# Minibinder design review: a bacterial M15 family metallopeptidase

The target is a bacterial M15 family metallopeptidase.

Target sequence: MPPAQKVAREFMRAAAGFRNTVKIISGSRTYAEQDALYAIGRTIQTNKSPVTKAKGGQSNHNFGLAWDVGIFEAAGRYMDGSKKGDEKAYADLAGLVKPVVANLEWGGDWTSFVDPPHYQLATGSKATAQVRALFESGQPMF

Starting binder sequence: MNFFEKNLKRVLKQLSPIGSKILLKHMDMYSKGEELEIVVASLKKALKKNLDKKEQKKVFKIFMDGVHYMLNR

Structure prediction before any mutation:
């Protein structure tokens, strides 16, 4: 079983005990899907702010190493950070899963600009180009 | 205010008005498609010209954290 699939399964098992509904809202993306996200706020939907700087082949989502989760209120609201308590929910989820899921990097631990929905396999010190080369070679990623 | 708006508010509170202007200009330049190496060169010049060394380091770090954030989305 690919290591990233194993980590995502361990993540979902650990998350099953969380007090709110947790869903993977974005997983693997093709290079073409990533280019489409790159275009938002640049060449399409130009009234919106850009959502990513990563073109196809520049995101860990393209290499099957990253996923975004959504936490939802009982009434169905996606907890997007707009209400008090939304940040705490993502922090509490991370506290639940990080101790039991190995090699996990959480976007809420980043500095200056955090991304609480984002999780990925830790890539260590590898640059994006090194990770891309591994992915395109067909070799096991980790 | 969503997560990104909260991020921005938090980082701008740490900076002088001039530091904030420099950060926002260069983050915008990068997000609009300019190559990172070009943006970093422009950023370093603006930092040296306008800010003390302590704030130069702070703005540069925040900018690079923003690059990391944008590339991981």
């Amino acid at each position: 079983m690919p290591p990233a699939q194993k980590v995502a399964r361990e993540f979902m098992r650990a998350a099953a005990g969380f007090r709110n509904t947790v869903k993977i809202i974005s997983g693997s993306r093709t290079y073409a899907e990533q280019d489409a996200l790159y275009a938002i706020g640049r060449t399409i939907q130009t009234n919106k702010s850009p959502v990513t700087k990563a073109k196809g082949g520049q995101s860990n989502h393209n290499f099957g190493l990253a996923w975004d989760v959504g936490i939802f209120e009982a009434a169905g609201r996606y907890m997007d950070g707009s209400k008090k308590g939304d940040e705490k929910a993502y922090a509490d989820l991370a506290g639940l899963v990080k101790p039991v899921v190995a090699n996990l990097e959480w976007g809420g631990d980043w500095t200056s600009f955090v991304d609480p929905p984002h999780y990925q396999l830790a890539t260590g010190s590898k640059a994006t180009a090194q990770v891309r080369a591994l992915f395109e070679s067909g070799q096991p990623m980790f | 205010m969503n997560f990104f708006e909260k991020n921005l508010k938090r980082v701008l509170k740490q900076l002088s008005p001039i530091g904030s202007k420099i950060l926002l200009k260069h983050m915008d330049m990068y997000s609009k498609g300019e190559e990172l190496e070009i943006v970093v060169a422009s950023l370093k010049k603006a930092l040296k010209k306008n800010l003390d060394k302590k704030e130069q380091k702070k703005v540069f770090k925040i900018f690079m954290d923003g690059v990391h954030y944008m590339l991981n989305r």

Every structure and binding effect described here is a computed prediction, not a measurement.

1. The first mutant makes the swap N72S at the end of the binder's helix 4, where N72 rests against target W110. The model predicts improved binding over the starting design. S72 keeps the W110 contact, while two binder contacts with target K53 disappear. A shorter side chain may fit more easily beside the indole ring, but the contacts do not explain the gain. This mutant becomes the running best.

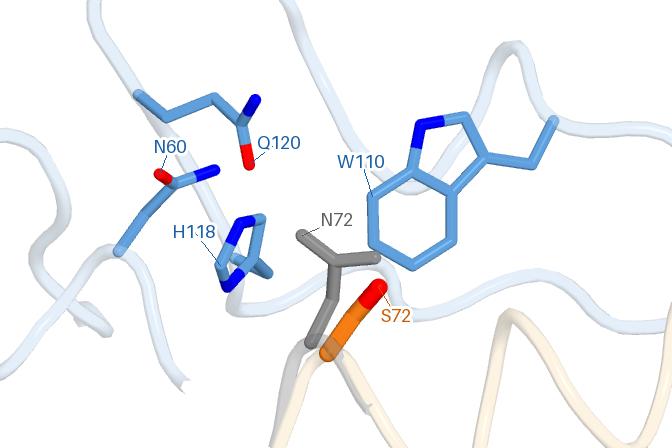
N72S with target N60, W110, H118 and Q120, showing the old side chain in gray, the new one in orange and target residues in blue. Here and below, any dashes link polar atoms that lie close in one sampled model; some don't hold up in repeat predictions, and the text doesn't count them.

2. This mutant combines N2L, Y69M and M70L. N2 in helix 1 grazes target D80 and G81; in helix 4, Y69 lies across target W110, F113, V114 and D115, and the M70 backbone hydrogen-bonds to target T52 and K53. The model suggests that affinity falls far below that of the running best. L2 meets target G81 and S82 and L70 keeps the backbone bonds, but M69 reaches only target W110 and F113. Losing the broad tyrosine ring is a plausible cause, though no swap is isolated.

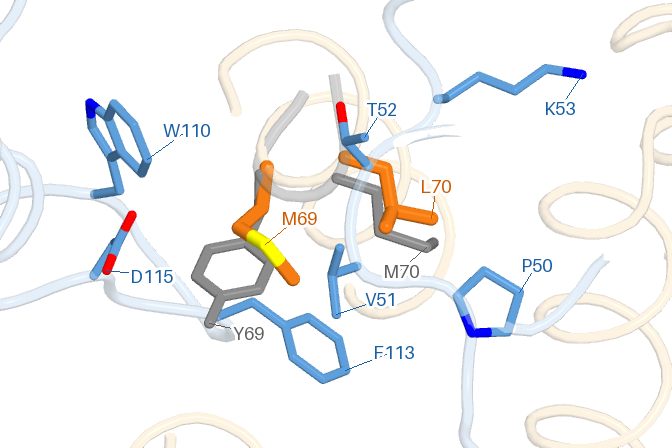
Y69M and M70L with target T52, K53, W110, F113 and D115.

3. L8F enlarges a helix 1 residue that only brushes target F113. Following the swap, the binder is predicted to bind about as strongly as before. F8 now presses against target F113, but binder F4 loses that contact and N7 stops packing against target V114. The changes may simply cancel, and L8 stays.

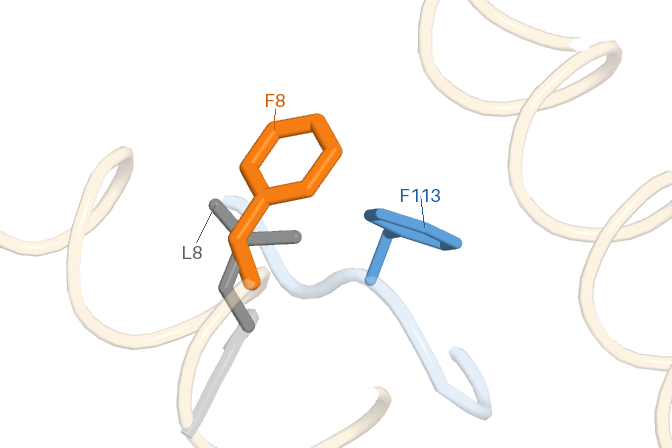
L8F beside target F113.

4. Next come N7I, G66L and S72T. N7 touches target F113 and V114 and hydrogen-bonds to the latter's backbone, G66 skims target F113, and S72 sits against target W110. The computed outcome is a large loss of binding. The model cannot place this mutant reliably, so its contacts are unknown. Isoleucine cannot make the side-chain hydrogen bond, which may contribute, but the other swaps could matter too.

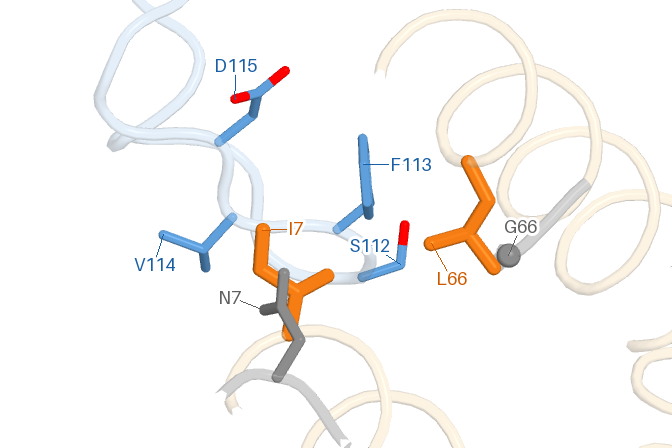
N7I and G66L with target S112, F113, V114 and D115.

5. This mutant carries G33Q, M70F and R73L. Loop residue G33 lies at the edge of target R42 and K53, and the M70 backbone bonds to target T52 and K53. The terminal R73 contacts target R29 and T52 and forms a salt bridge with target D115. The model predicts greatly impaired binding. Q33 remains peripheral, and F70 and L73 keep their backbone bonds, but the salt bridge is gone. The missing positive charge is the likeliest of the three explanations.

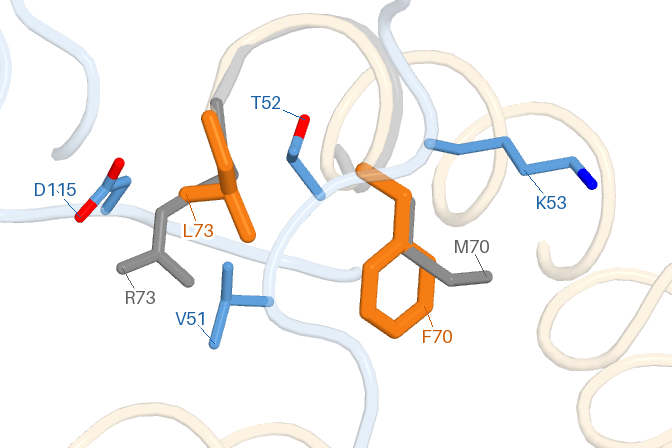
R73L and M70F with target V51, T52, K53 and D115.

6. F3V, L8W and R10S all fall in helix 1. F3 nestles among target D80, G81, E87, Y90, P116 and P117, L8 brushes target F113, and R10 hydrogen-bonds to the backbone of target S112. The model suggests that these swaps leave affinity far lower, and it finds no dependable bound arrangement. Valine is probably too small to replace the phenyl ring, although the bulky tryptophan or the shortened residue 10 could share the blame.

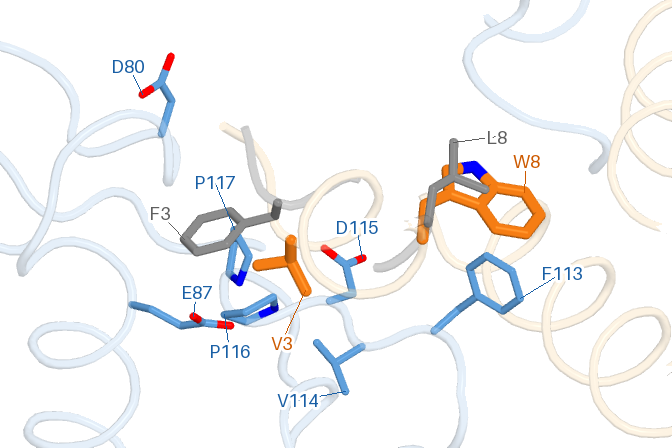
F3V and L8W, laid onto the earlier design's pose, with target D80, E87, F113, P116 and P117.

7. N7S is paired with S31M. N7 contacts target F113 and V114, while S31 in helix 2 offers only a backbone hydrogen bond to target R42. Following these swaps, the binder is expected to bind more strongly. S7 keeps the contact with target F113 and the bond to the V114 backbone. M31 keeps its backbone bond and adds packing against target P50 and K53, and binder R10 switches from target S112 to a salt bridge with target E87. The added nonpolar contact and a compact hydrogen-bonding residue may both help. Both swaps join N72S in the running best.

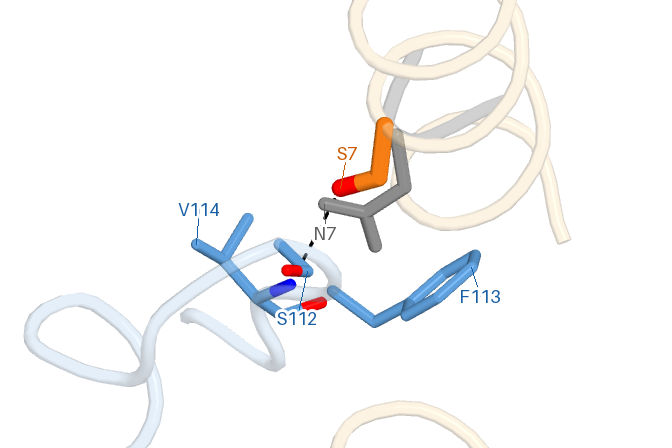
N7S with target S112, F113 and V114.

8. This mutant makes R10K, V11A and M31R. R10 pairs with target E87, V11 rests on target S112 and F113, and M31 lies against target P50 and K53. The predicted outcome is a loss of binding. Neither K10 nor A11 holds a lasting contact, and R31 gains a hydrogen bond to the backbone of target P50 but leaves K53. One new bond apparently cannot repay the lost packing and salt bridge.

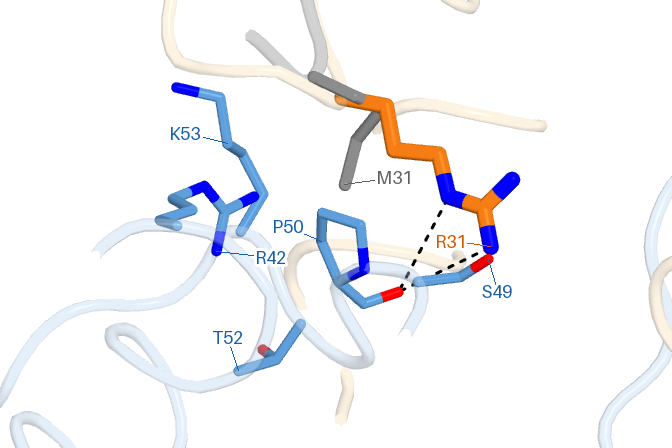
M31R with target R42, S49, P50, T52 and K53.

9. K6L, S7D and L71E come together. K6 and S7 hydrogen-bond to the backbones of target G81 and V114 respectively, and L71 leans on target K53. The model reports severely impaired binding. L6 trades its bond for packing against target G81 and E87, D7 retains a bond to target V114, and E71 makes only glancing contacts. Partly burying an acid beside target F113 and V114 may be costly, as may the contacts lost at binder positions 6 and 71.

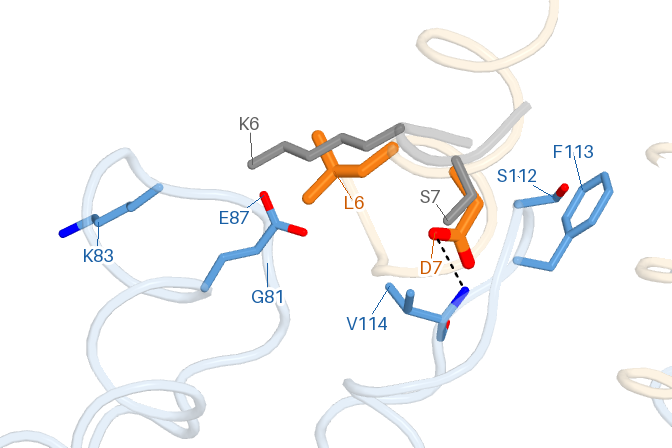
S7D and K6L with target G81, E87, F113 and V114.

10. F3Q alone replaces the ring that sits among target D80, G81, E87, Y90, P116 and P117. The model suggests that it leaves affinity lower than before. Q3 touches only target V114 and P116, and nearby helix 1 contacts rearrange. This single swap shows that position 3 matters to the prediction, probably because a flexible amide cannot cover the target's tyrosine and prolines as an aromatic ring does.

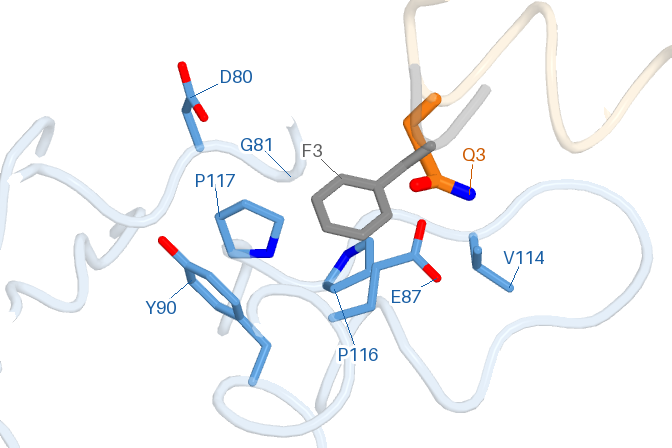
F3Q with target D80, G81, E87, Y90, V114, P116 and P117.

11. K6S is combined with M70E. K6 bonds to the backbone of target G81, while M70 lies along target V51, T52 and K53 and makes backbone hydrogen bonds to the last two. Following the swaps, modelled binding is much weaker. S6 scarcely reaches target E87, E70 loses both the packing and the bonds, and binder M31 and L71 also shed contacts. A charge at position 70 may loosen the hold on this whole target loop, though K6S could contribute.

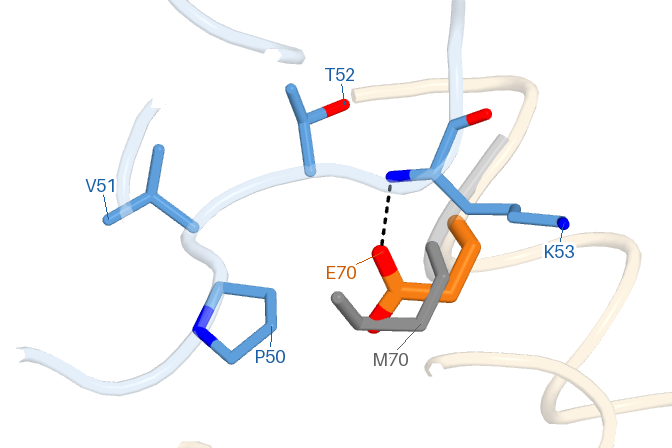
M70E with target P50, V51, T52 and K53.

12. This mutant carries S7E and M31L. S7 touches target F113 and bonds to the backbone of target V114, and M31 spans target P50 and K53. The computed outcome for target engagement is a large loss. E7 bonds to the backbone of target F113 instead, L31 no longer reaches target K53, and binder Y69 comes off target W110. As with S7D, an acid may suit position 7 poorly, but neither swap is tested alone.

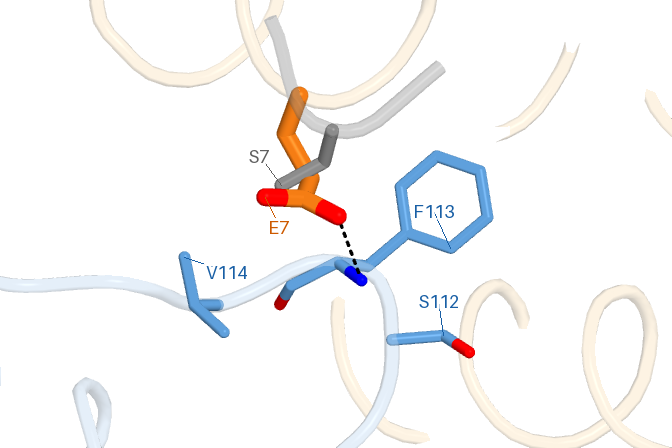
S7E with target S112, F113 and V114.

13. Here the swaps are M31Q, G66F and L71D. The M31 side chain contacts target P50 and K53, G66 skims target F113, and L71 leans on target K53. The model predicts impaired binding. F66 settles against target F113 and Q31 bonds to the backbone of target P50, but neither Q31 nor D71 packs against target K53. Removing nonpolar cover from that lysine's long stem may outweigh the new contacts.

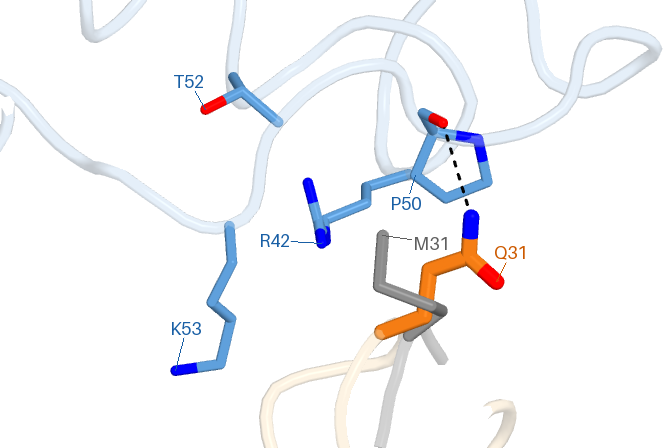
M31Q with target R42, P50, T52 and K53.

14. M27Q accompanies R73K. M27 in helix 2 touches target F113, and R73 contacts target R29, V51 and T52 while pairing with target D115. The model suggests that affinity stays about where it was. Q27 largely withdraws from target F113, and K73 loses the hydrogen bond to target V51 but keeps the salt bridge. The M27 contact seems dispensable, and lysine appears to supply the charge well enough. Neither swap is kept.

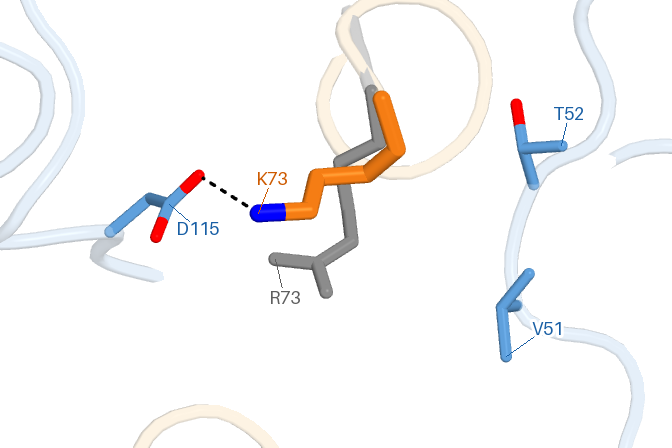
R73K with target V51, T52 and D115.

15. This mutant makes N2P, Y30S and G66F. N2 grazes target D80 and G81, Y30 holds target K53 through packing and a backbone hydrogen bond, and G66 skims target F113. Following the swaps, the binder is predicted to bind more strongly. P2 fits against target D80, G81 and S82, and F66 against target F113. S30 exchanges packing for a second hydrogen bond to target K53, which binder V67 now touches. Proline often suits the start of a helix, and phenylalanine may fill a gap left by glycine. G66F also appears in mutant 13, however, and no swap can take sole credit. All three enter the running best.

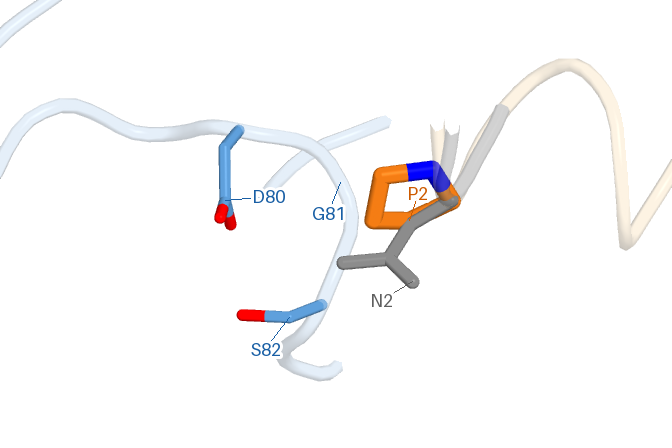
N2P with target D80, G81 and S82.

16. M70W enlarges the residue lying along target V51, T52 and K53. The predicted outcome is essentially no change in binding. W70 keeps the same packing and backbone bonds, while binder M27 and V67 each lose a contact. The position seems to tolerate bulk, which suggests that the companion swaps matter more than M70L and M70F in mutants 2 and 5. M70 stays.

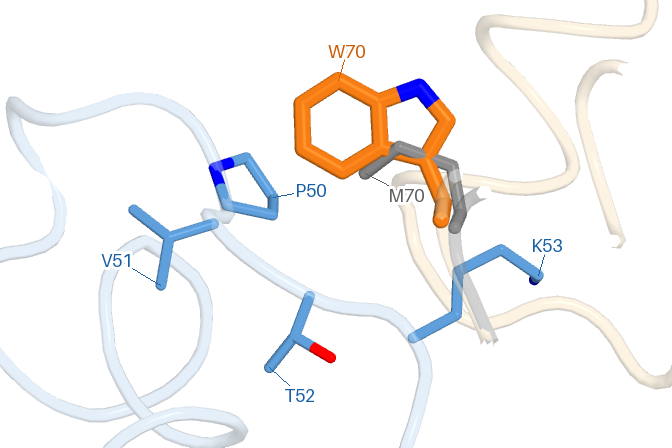
M70W with target P50, V51, T52 and K53.

17. This mutant combines P2A, V67Q and R73H. P2 rests on target D80, G81 and S82, V67 touches target K53, and R73 forms the salt bridge with target D115. The model reports impaired binding. A2 loses target D80, Q67 gains a hydrogen bond to target K53 as binder S30 loses one, and H73 offers target D115 only a hydrogen bond. Histidine is mostly uncharged at neutral pH, so the lost ion pair is again a likely contributor.

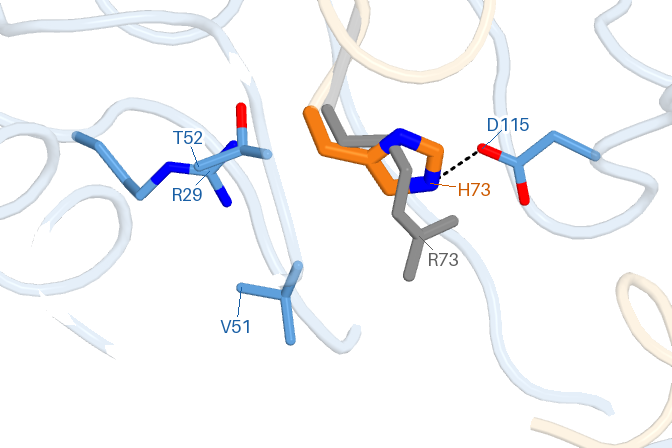
R73H with target R29, V51, T52 and D115.

The best design overall is mutant 15, which carries N2P, N7S, Y30S, S31M, G66F and N72S. It is predicted to bind far better than the starting design, and its interface is modelled with confidence.

Final binder sequence: MPFFEKSLKRVLKQLSPIGSKILLKHMDMSMKGEELEIVVASLKKALKKNLDKKEQKKVFKIFMDFVHYMLSR

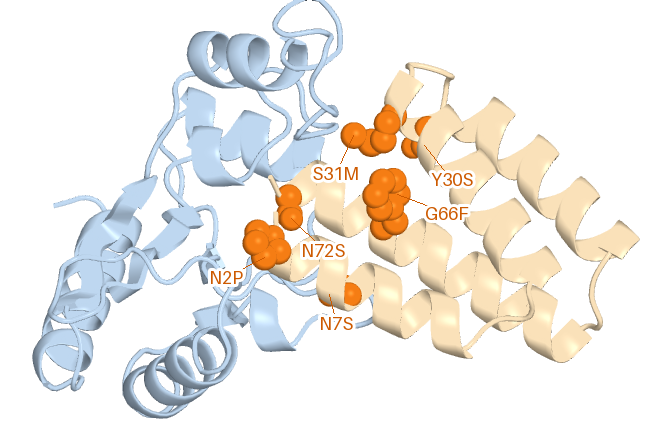
The whole final complex, with the target in pale blue, the binder in pale orange and side chains that differ from the start as orange spheres.

The predictions favor a binder that surrounds the target loop from W110 to P117 with helices 1 and 4. An aromatic ring at binder position 3, against target Y90, P116 and P117, has the most direct support. Mutants with several swaps also point to tyrosine at 69 and a small, neutral hydrogen-bonding residue at 7. Binder F4, L8, I62 and F66 give target F113 a nonpolar setting, and serine is preferred to asparagine at 72, beside target W110. Binder K61 and D65 add hydrogen bonds to this loop, but their importance is untested.

Around target P50 to K53, the predictions favor methionine at binder position 31, a large nonpolar residue at 70 with its backbone bonds intact, and leucine at 71. Arginine or lysine at 73 supplies a partner for target D115. Binder P2, S30 and F66 are favored as a set.

The changes to avoid are removing the rings at binder positions 3 and 69, removing the positive charge at 73, and placing acids at 7, 70 or 71. Apart from position 3, these warnings rest on combined swaps, so each is an inference about what weakens predicted binding.